Side-chain swaps in a minibinder against an archaeal monooxygenase

The target was an archaeal antibiotic biosynthesis monooxygenase, or possibly one domain of it. Its binding site spanned helices, strands and loops, mixing hydrophobic patches with charged side chains.

Target sequence: MTITLIATMSIREGMMEDAKKALKEGVPKVLANEPGLLEYSPHTVGGKGNENLIIFYEIYKDQEAQKIHGENQRKFDFMHTFGRYVDRNVPVDFKFCSKIL

Starting minibinder, 83 residues: GIDELFAQAEKLIKDFKADPDADPEEFHDELMDIVKAILEKGDTKLPEFLNSQATGDNDDLLDILFFAIQWARGYILPEEFLQ

Structure prediction before any mutation:
């Protein structure tokens, strides 16, 4: 059974371009190393007031694939590259989803 | 308690930054053990807790802890832990 996760985070004022650059470098490495990660795509959010938001759309083959992704943080250094641009005053919103279709 | 866990994380992060030969995989494993223990305390709201630990010169520490905690909530501690 696949697992869908939608994670919404806020980027620090003035740092969106740096955050995008870090994601463009890091996301392909994650996908290349995680065959159980079926979708892993960060998105900007349209509309006034959403200029600092990034949404990750993620689909895992199963719970094991999601666990592997969590454990791989230490291999891809997202904490030190992308994470520094995230606004710590805004908790990340995690929505665990099931497909209707 | 939670104050001791924060002190452990602070020491771990400072030691890692000070040692150019430190093993990043070992660092992340140890940090995640501390983060899991923090999350098991249950009722602490992350921004309020992190703000209570601010000294005016430890923003980098707070940023690292914030990211590690959010990562653990999304990927390591499944929904059953957070119920």
């Amino acid at each position: 059974m696949t697992i869908t996760l939608i994670a919404t985070m806020s980027i620090r004022e003035g740092m969106m371009e740096d955050a995008k650059k870090a994601l463009k470098e890091g996301v392909p490495k994650v996908l290349a190393n995680e065959p159980g990660l079926l979708e892993y795509s960060p998105h900007t959010v349209g509309g006034k007031g959403n200029e600092n938001l990034i949404i990750f759309y993620e689909i895992y083959k199963d719970q094991e694939a999601q666990k592997i992704h969590g454990e791989n943080q230490r291999k891809f250094d997202f904490m030190h590259t992308f994470g520094r641009y995230v606004d710590r005053n805004v908790p990340v919103d995690f929505k665990f989803c099931s497909k209707i279709l | 308690g939670i104050d001791e866990l924060f002190a452990q994380a602070e020491k771990l992060i400072k030691d890692f930054k000070a040692d150019p030969d430190a093993d990043p995989e070992e660092f992340h494993d140890e940090l995640m053990d501390i983060v899991k223990a923090i999350l098991e305390k249950g009722d602490t709201k992350l921004p309020e807790f992190l703000n209570s630990q601010a000294t005016g010169d430890n923003d980098d520490l707070l940023d690292i802890l914030f990211f590690a905690i959010q990562w653990a909530r999304g990927y390591i501690l499944p929904e059953e832990f957070l119920q």

All structures and effects on binding were computed, not measured. In the starting model, the binder's fourth helix carried most of the interface, with salt bridges to target Arg12 and Arg88 and aromatic rings against target Gly70, Met79 and Pro91. Each variant was made from the best design so far, the current lead, and compared with it.

1. Ala68Glu put a charge on helix 4, where the binder's alanine had only grazed target Met79. The way I see the prediction, this was a loss for binding, and the swap was dropped. The variant could not be placed on the target with confidence, so its contacts were unknown. A carboxylate may have been too large or too polar for a spot beside methionine.

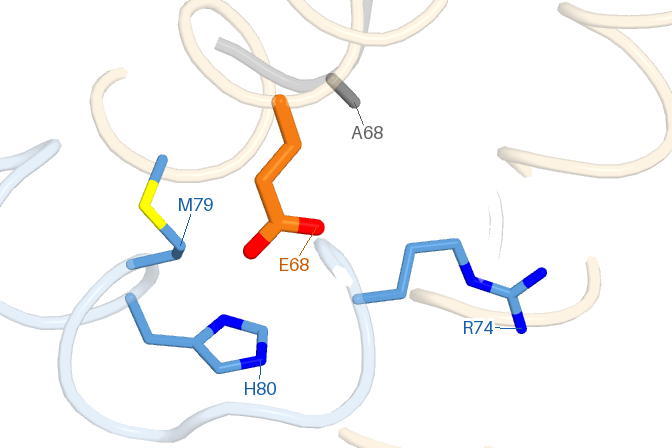
Ala68Glu near target Arg74, Met79 and His80, with the old side chain gray, the new one orange and target residues blue. Only one of the repeated predictions is pictured each time, with dashes for its possible hydrogen bonds; the description keeps to bonds found in a majority of the models.

2. Tyr75Gln replaced a helix 4 tyrosine that hydrogen-bonded to target Glu58 and lay against His69 and Gly70. The computed verdict: probably a far better binder, which became the current lead. The glutamine only brushed target Gln66, Lys67 and Gly70, but the binder shifted, bringing its helix 2 residues Met32 and Asp33 onto target Arg74. Removing the bulky ring may have let the whole binder settle into a better position.

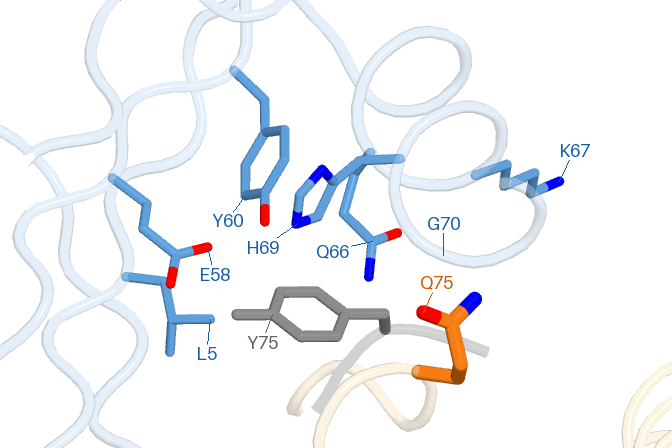
Tyr75Gln among target Glu58, Gln66, Lys67, His69 and Gly70.

3. Arg73Ala truncated a helix 4 arginine that hydrogen-bonded to the backbone of target Val92 and rested on Phe94. With this swap, predicted affinity fell steeply, so the arginine stayed. Alanine made no lasting contact, and the binder moved, losing the bond between its Met32 and target Arg74. The arginine probably served as an anchor, its long stem supplying packing and its tip a hydrogen bond.

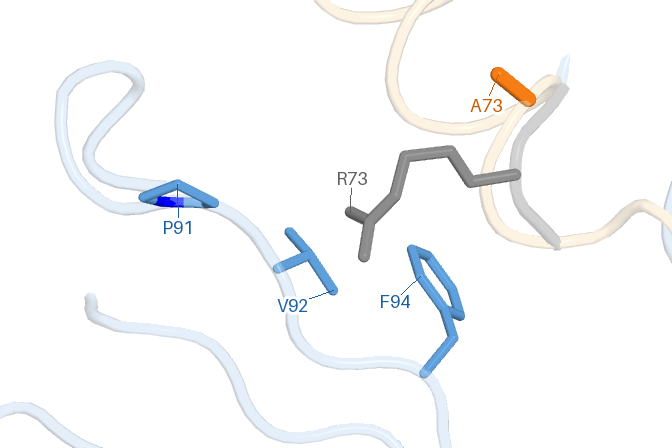
Arg73Ala beside target Pro91, Val92 and Phe94.

4. His28Asp changed a helix 2 histidine that hydrogen-bonded to the backbone of target Arg74 and Phe76 and leaned on the latter. This variant's modelled binding was weaker than that of the current lead, and it was set aside. Aspartate formed a salt bridge with target Arg74, but that apparently could not replace a ring that both packed and bonded to the backbone.

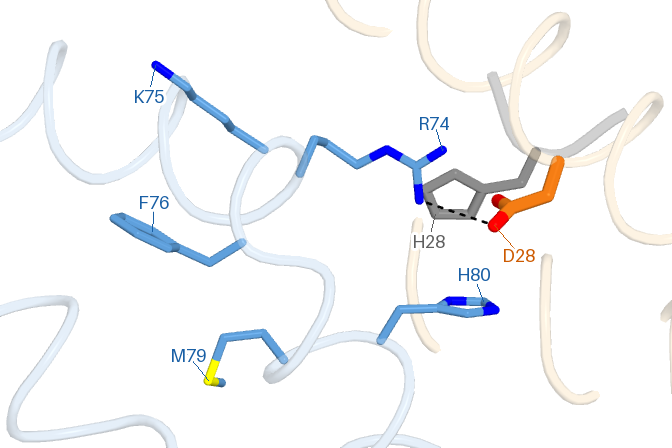
His28Asp near target Arg74, Lys75 and Phe76.

5. Pro78Phe enlarged a helix 4 residue that touched only target Phe96. I read the result as a predicted gain for binding, and the swap was carried forward. The phenylalanine reached target Ile3 and Gln66 as well as Phe96, plausibly covering more of the hydrophobic strand surface. Helix 2 also rearranged its contacts, with binder Asp29 replacing Asp33 as the partner of target Arg74.

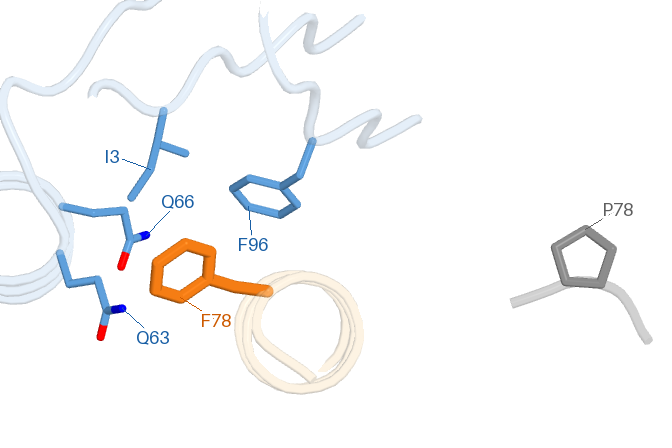
Pro78Phe with target Ile3, Gln63, Gln66 and Phe96, the old binder laid onto the new pose.

6. His28Ala removed the helix 2 imidazole, which in the current lead merely rested against target Arg74. The prediction: probably a neutral change, and it was not kept. Alanine lightly touched target Met79, while binder Asp29 and Asp33 made new polar contacts with target Arg74. Without its earlier backbone bonds, the histidine seemingly had little to lose.

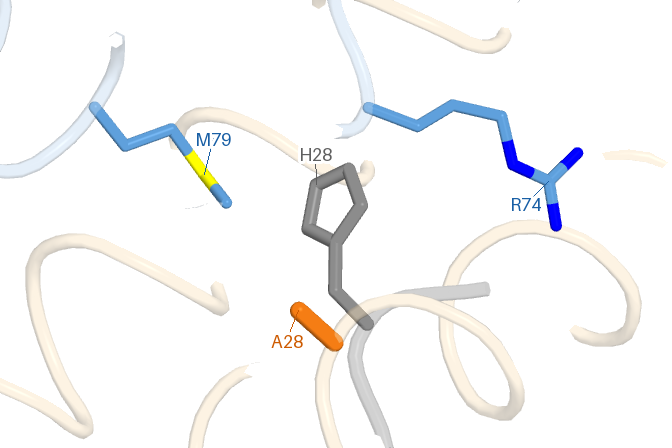
His28Ala beside target Arg74 and Met79.

7. Lys36Glu reversed the charge of a helix 2 residue that had no stable target contact in the current lead. With Lys36Glu, computed affinity rose, and the variant took over as lead. Glutamate formed a salt bridge with target Arg74, despite lying near the similarly charged Glu71. Binder Asp29 let go of that arginine, and binder His28 regained its bonds to the target backbone. The benefit could have come from adding the acid or from removing a positive charge near the arginine.

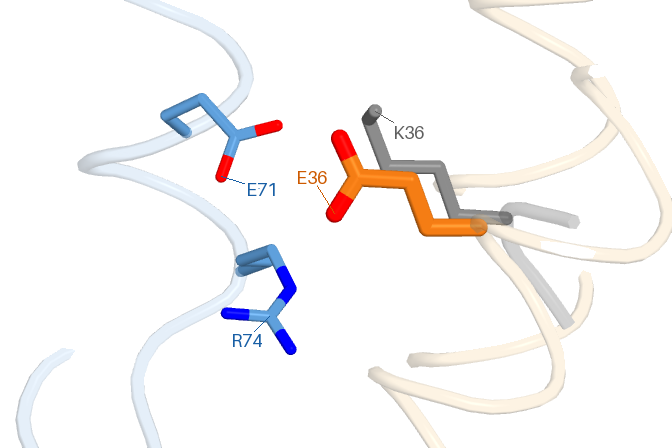
Lys36Glu with target Glu71 and Arg74, the old binder laid onto the new pose.

8. Glu36Gln neutralized that same glutamate, which paired with target Arg74 and sat close to Glu71. Binding of this variant was predicted to be on par with the current lead, which kept its glutamate. Glutamine hydrogen-bonded to target Arg74 and lay against it, suggesting that a negative charge was not essential here.

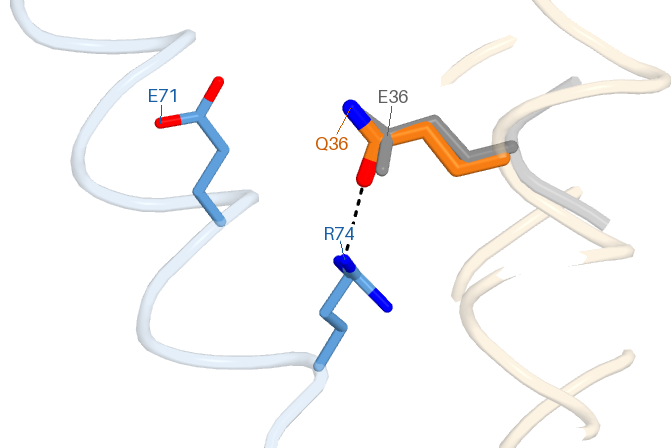
Glu36Gln near target Glu71 and Arg74.

9. Asp63Asn took the charge off a helix 4 aspartate that formed salt bridges with target Arg12 and Arg88. As I see the prediction, it was a non-event for binding, and the aspartate was retained. Asparagine still held target Arg88 through a hydrogen bond and packing. Salt bridges near solvent often yield little net energy, which may be why the amide sufficed.

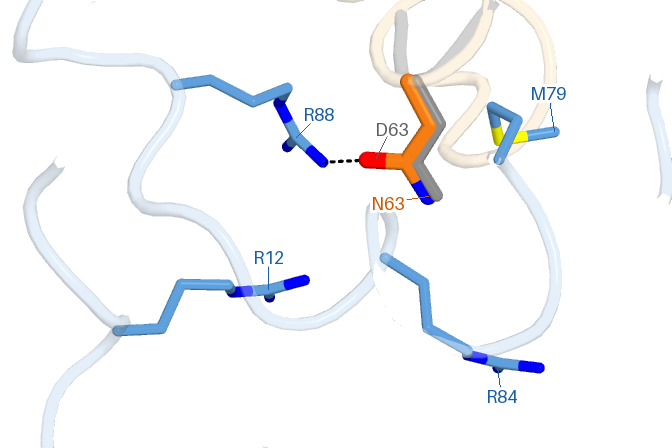
Asp63Asn among target Arg12, Arg84 and Arg88.

10. Phe67Met put a flexible chain in place of a helix 4 ring that sat against target Arg74, Phe78 and Met79. The modelled outcome: probably neutral, so the lead stood. Methionine touched target Met79 and Gly83, and binder Met32 replaced Ile64 against target Met79. The patch seemed able to repack around a different hydrophobic shape.

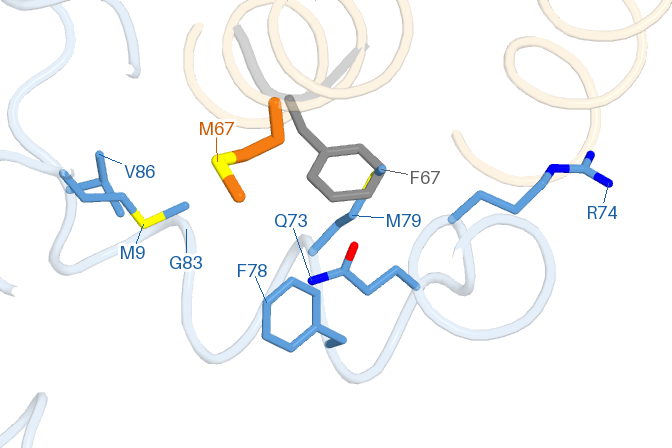
Phe67Met among target Arg74, Phe78, Met79 and Gly83.

11. Phe78Tyr added a hydroxyl to the binder's helix 4 ring that contacted target Ile3, Gln63, Gln66 and Phe96. With this swap, expected affinity stayed where it was, and phenylalanine was kept. Tyrosine preserved all of those contacts except Gln63, so the shared aromatic ring was probably what mattered.

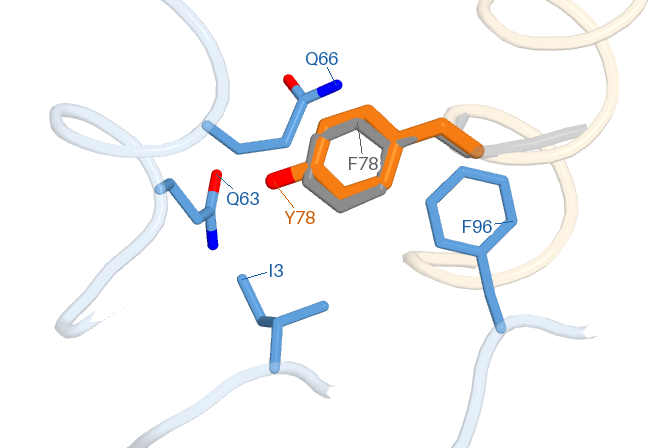
Phe78Tyr beside target Ile3, Gln63, Gln66 and Phe96.

12. Glu36Ser shortened the helix 2 glutamate that bridged to target Arg74 near Glu71. This variant's computed binding matched that of the current lead, and it was not adopted. Serine still touched target Arg74, and binder Met32 gained a backbone hydrogen bond with that residue. Since glutamate, glutamine and serine fared alike, the earlier gain most likely came from losing the lysine.

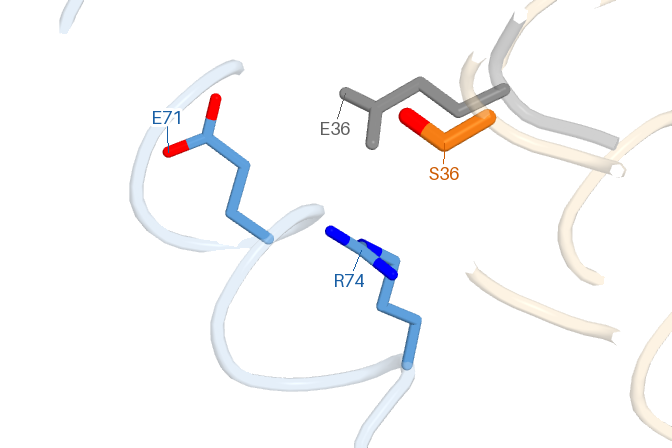
Glu36Ser near target Glu71 and Arg74.

13. Phe67Asn placed a small polar residue where the binder's ring met target Arg74, Phe78 and Met79. To my eye, the prediction showed no real effect on binding, and the lead was unchanged. Asparagine kept only the Met79 contact, while binder Met32 gained a backbone bond with target Arg74. The ring apparently contributed less than its packing suggested.

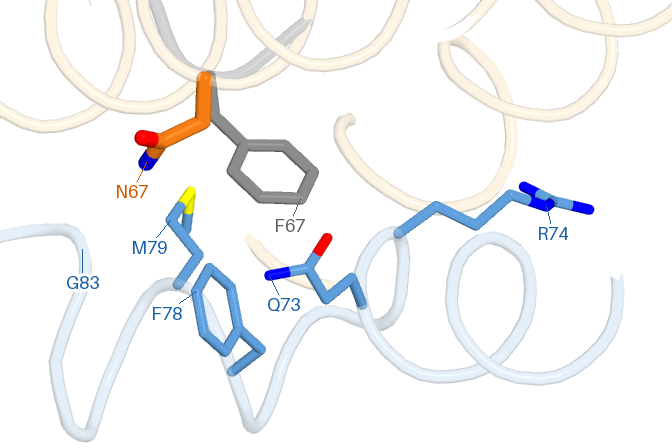
Phe67Asn among target Arg74, Phe78 and Met79.

14. Met32Gln introduced an amide at a helix 2 position where methionine lay along target Arg74. The computed verdict: probably a worse binder, so methionine stayed. Glutamine touched the same arginine, but binder His28 lost its bonds to the target backbone and its contact with target Lys75. The nonpolar methionine may have helped hold helix 2 where the histidine could reach.

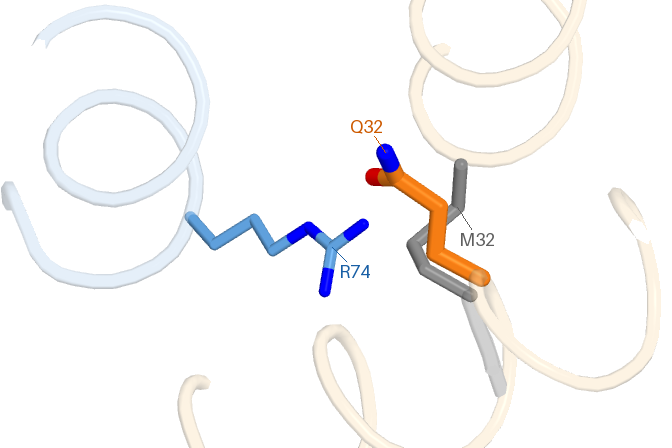
Met32Gln with target Arg74, the old binder laid onto the new pose.

15. His28Ala was tried again, now that the histidine bonded to the backbone of target Arg74 and Phe76 and nestled against Lys75, Phe76 and Met79. With the swap in this setting, predicted affinity fell, and histidine was kept. Alanine only skimmed target Met79, and binder Glu36 lost its salt bridge to target Arg74. A swap that had been neutral in variant 6 was now costly, presumably because the histidine was doing more.

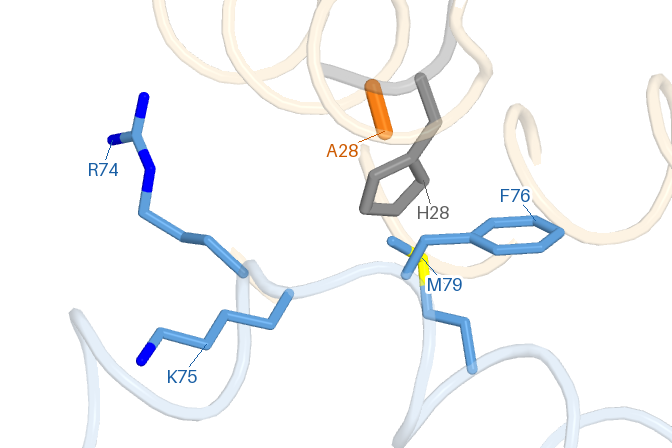
His28Ala among target Arg74, Lys75, Phe76 and Met79.

16. Phe67Trp enlarged the helix 4 ring lying against target Arg74, Phe78 and Met79. The variant's modelled binding was level with that of the current lead, and it was not taken forward. Tryptophan spread over target Phe78, Met79, Gly83, Val86 and Val92 and hydrogen-bonded to the Gly83 backbone. The contacts did not explain why this wider footprint brought no benefit.

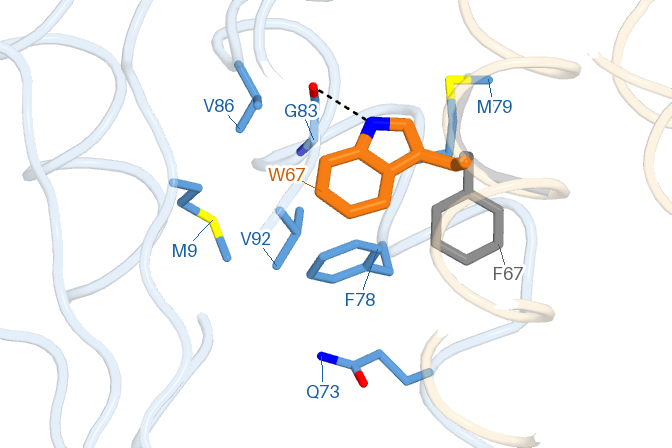
Phe67Trp among target Phe78, Met79, Gly83, Val86 and Val92.

The best design overall was variant 7, carrying Tyr75Gln + Pro78Phe + Lys36Glu. It was predicted to bind far better than the start, with a confidently modelled interface.

Final sequence: GIDELFAQAEKLIKDFKADPDADPEEFHDELMDIVEAILEKGDTKLPEFLNSQATGDNDDLLDILFFAIQWARGQILFEEFLQ

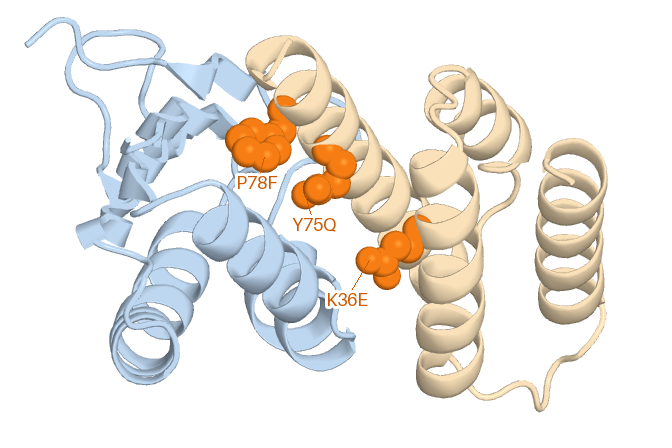
The final complex, with the target pale blue, the binder pale orange and the side chains changed by Tyr75Gln + Pro78Phe + Lys36Glu as orange spheres.

The predictions favored a binder that gripped this target with both helix 2 and helix 4. On helix 4, they favored arginine at 73 against target Val92 and Phe94, an aromatic ring at 78 over target Ile3 and Phe96, and glutamine rather than tyrosine at 75. On helix 2, they favored histidine at 28 to bond with the target backbone, methionine at 32 against target Arg74, and an acidic or neutral polar residue at 36. Binder position 63 accepted an acid or its amide, and 67 tolerated very different side chains. The binder choices to avoid were glutamate at 68, lysine at 36, glutamine at 32, alanine at 73, and aspartate or alanine in place of a well-engaged His28.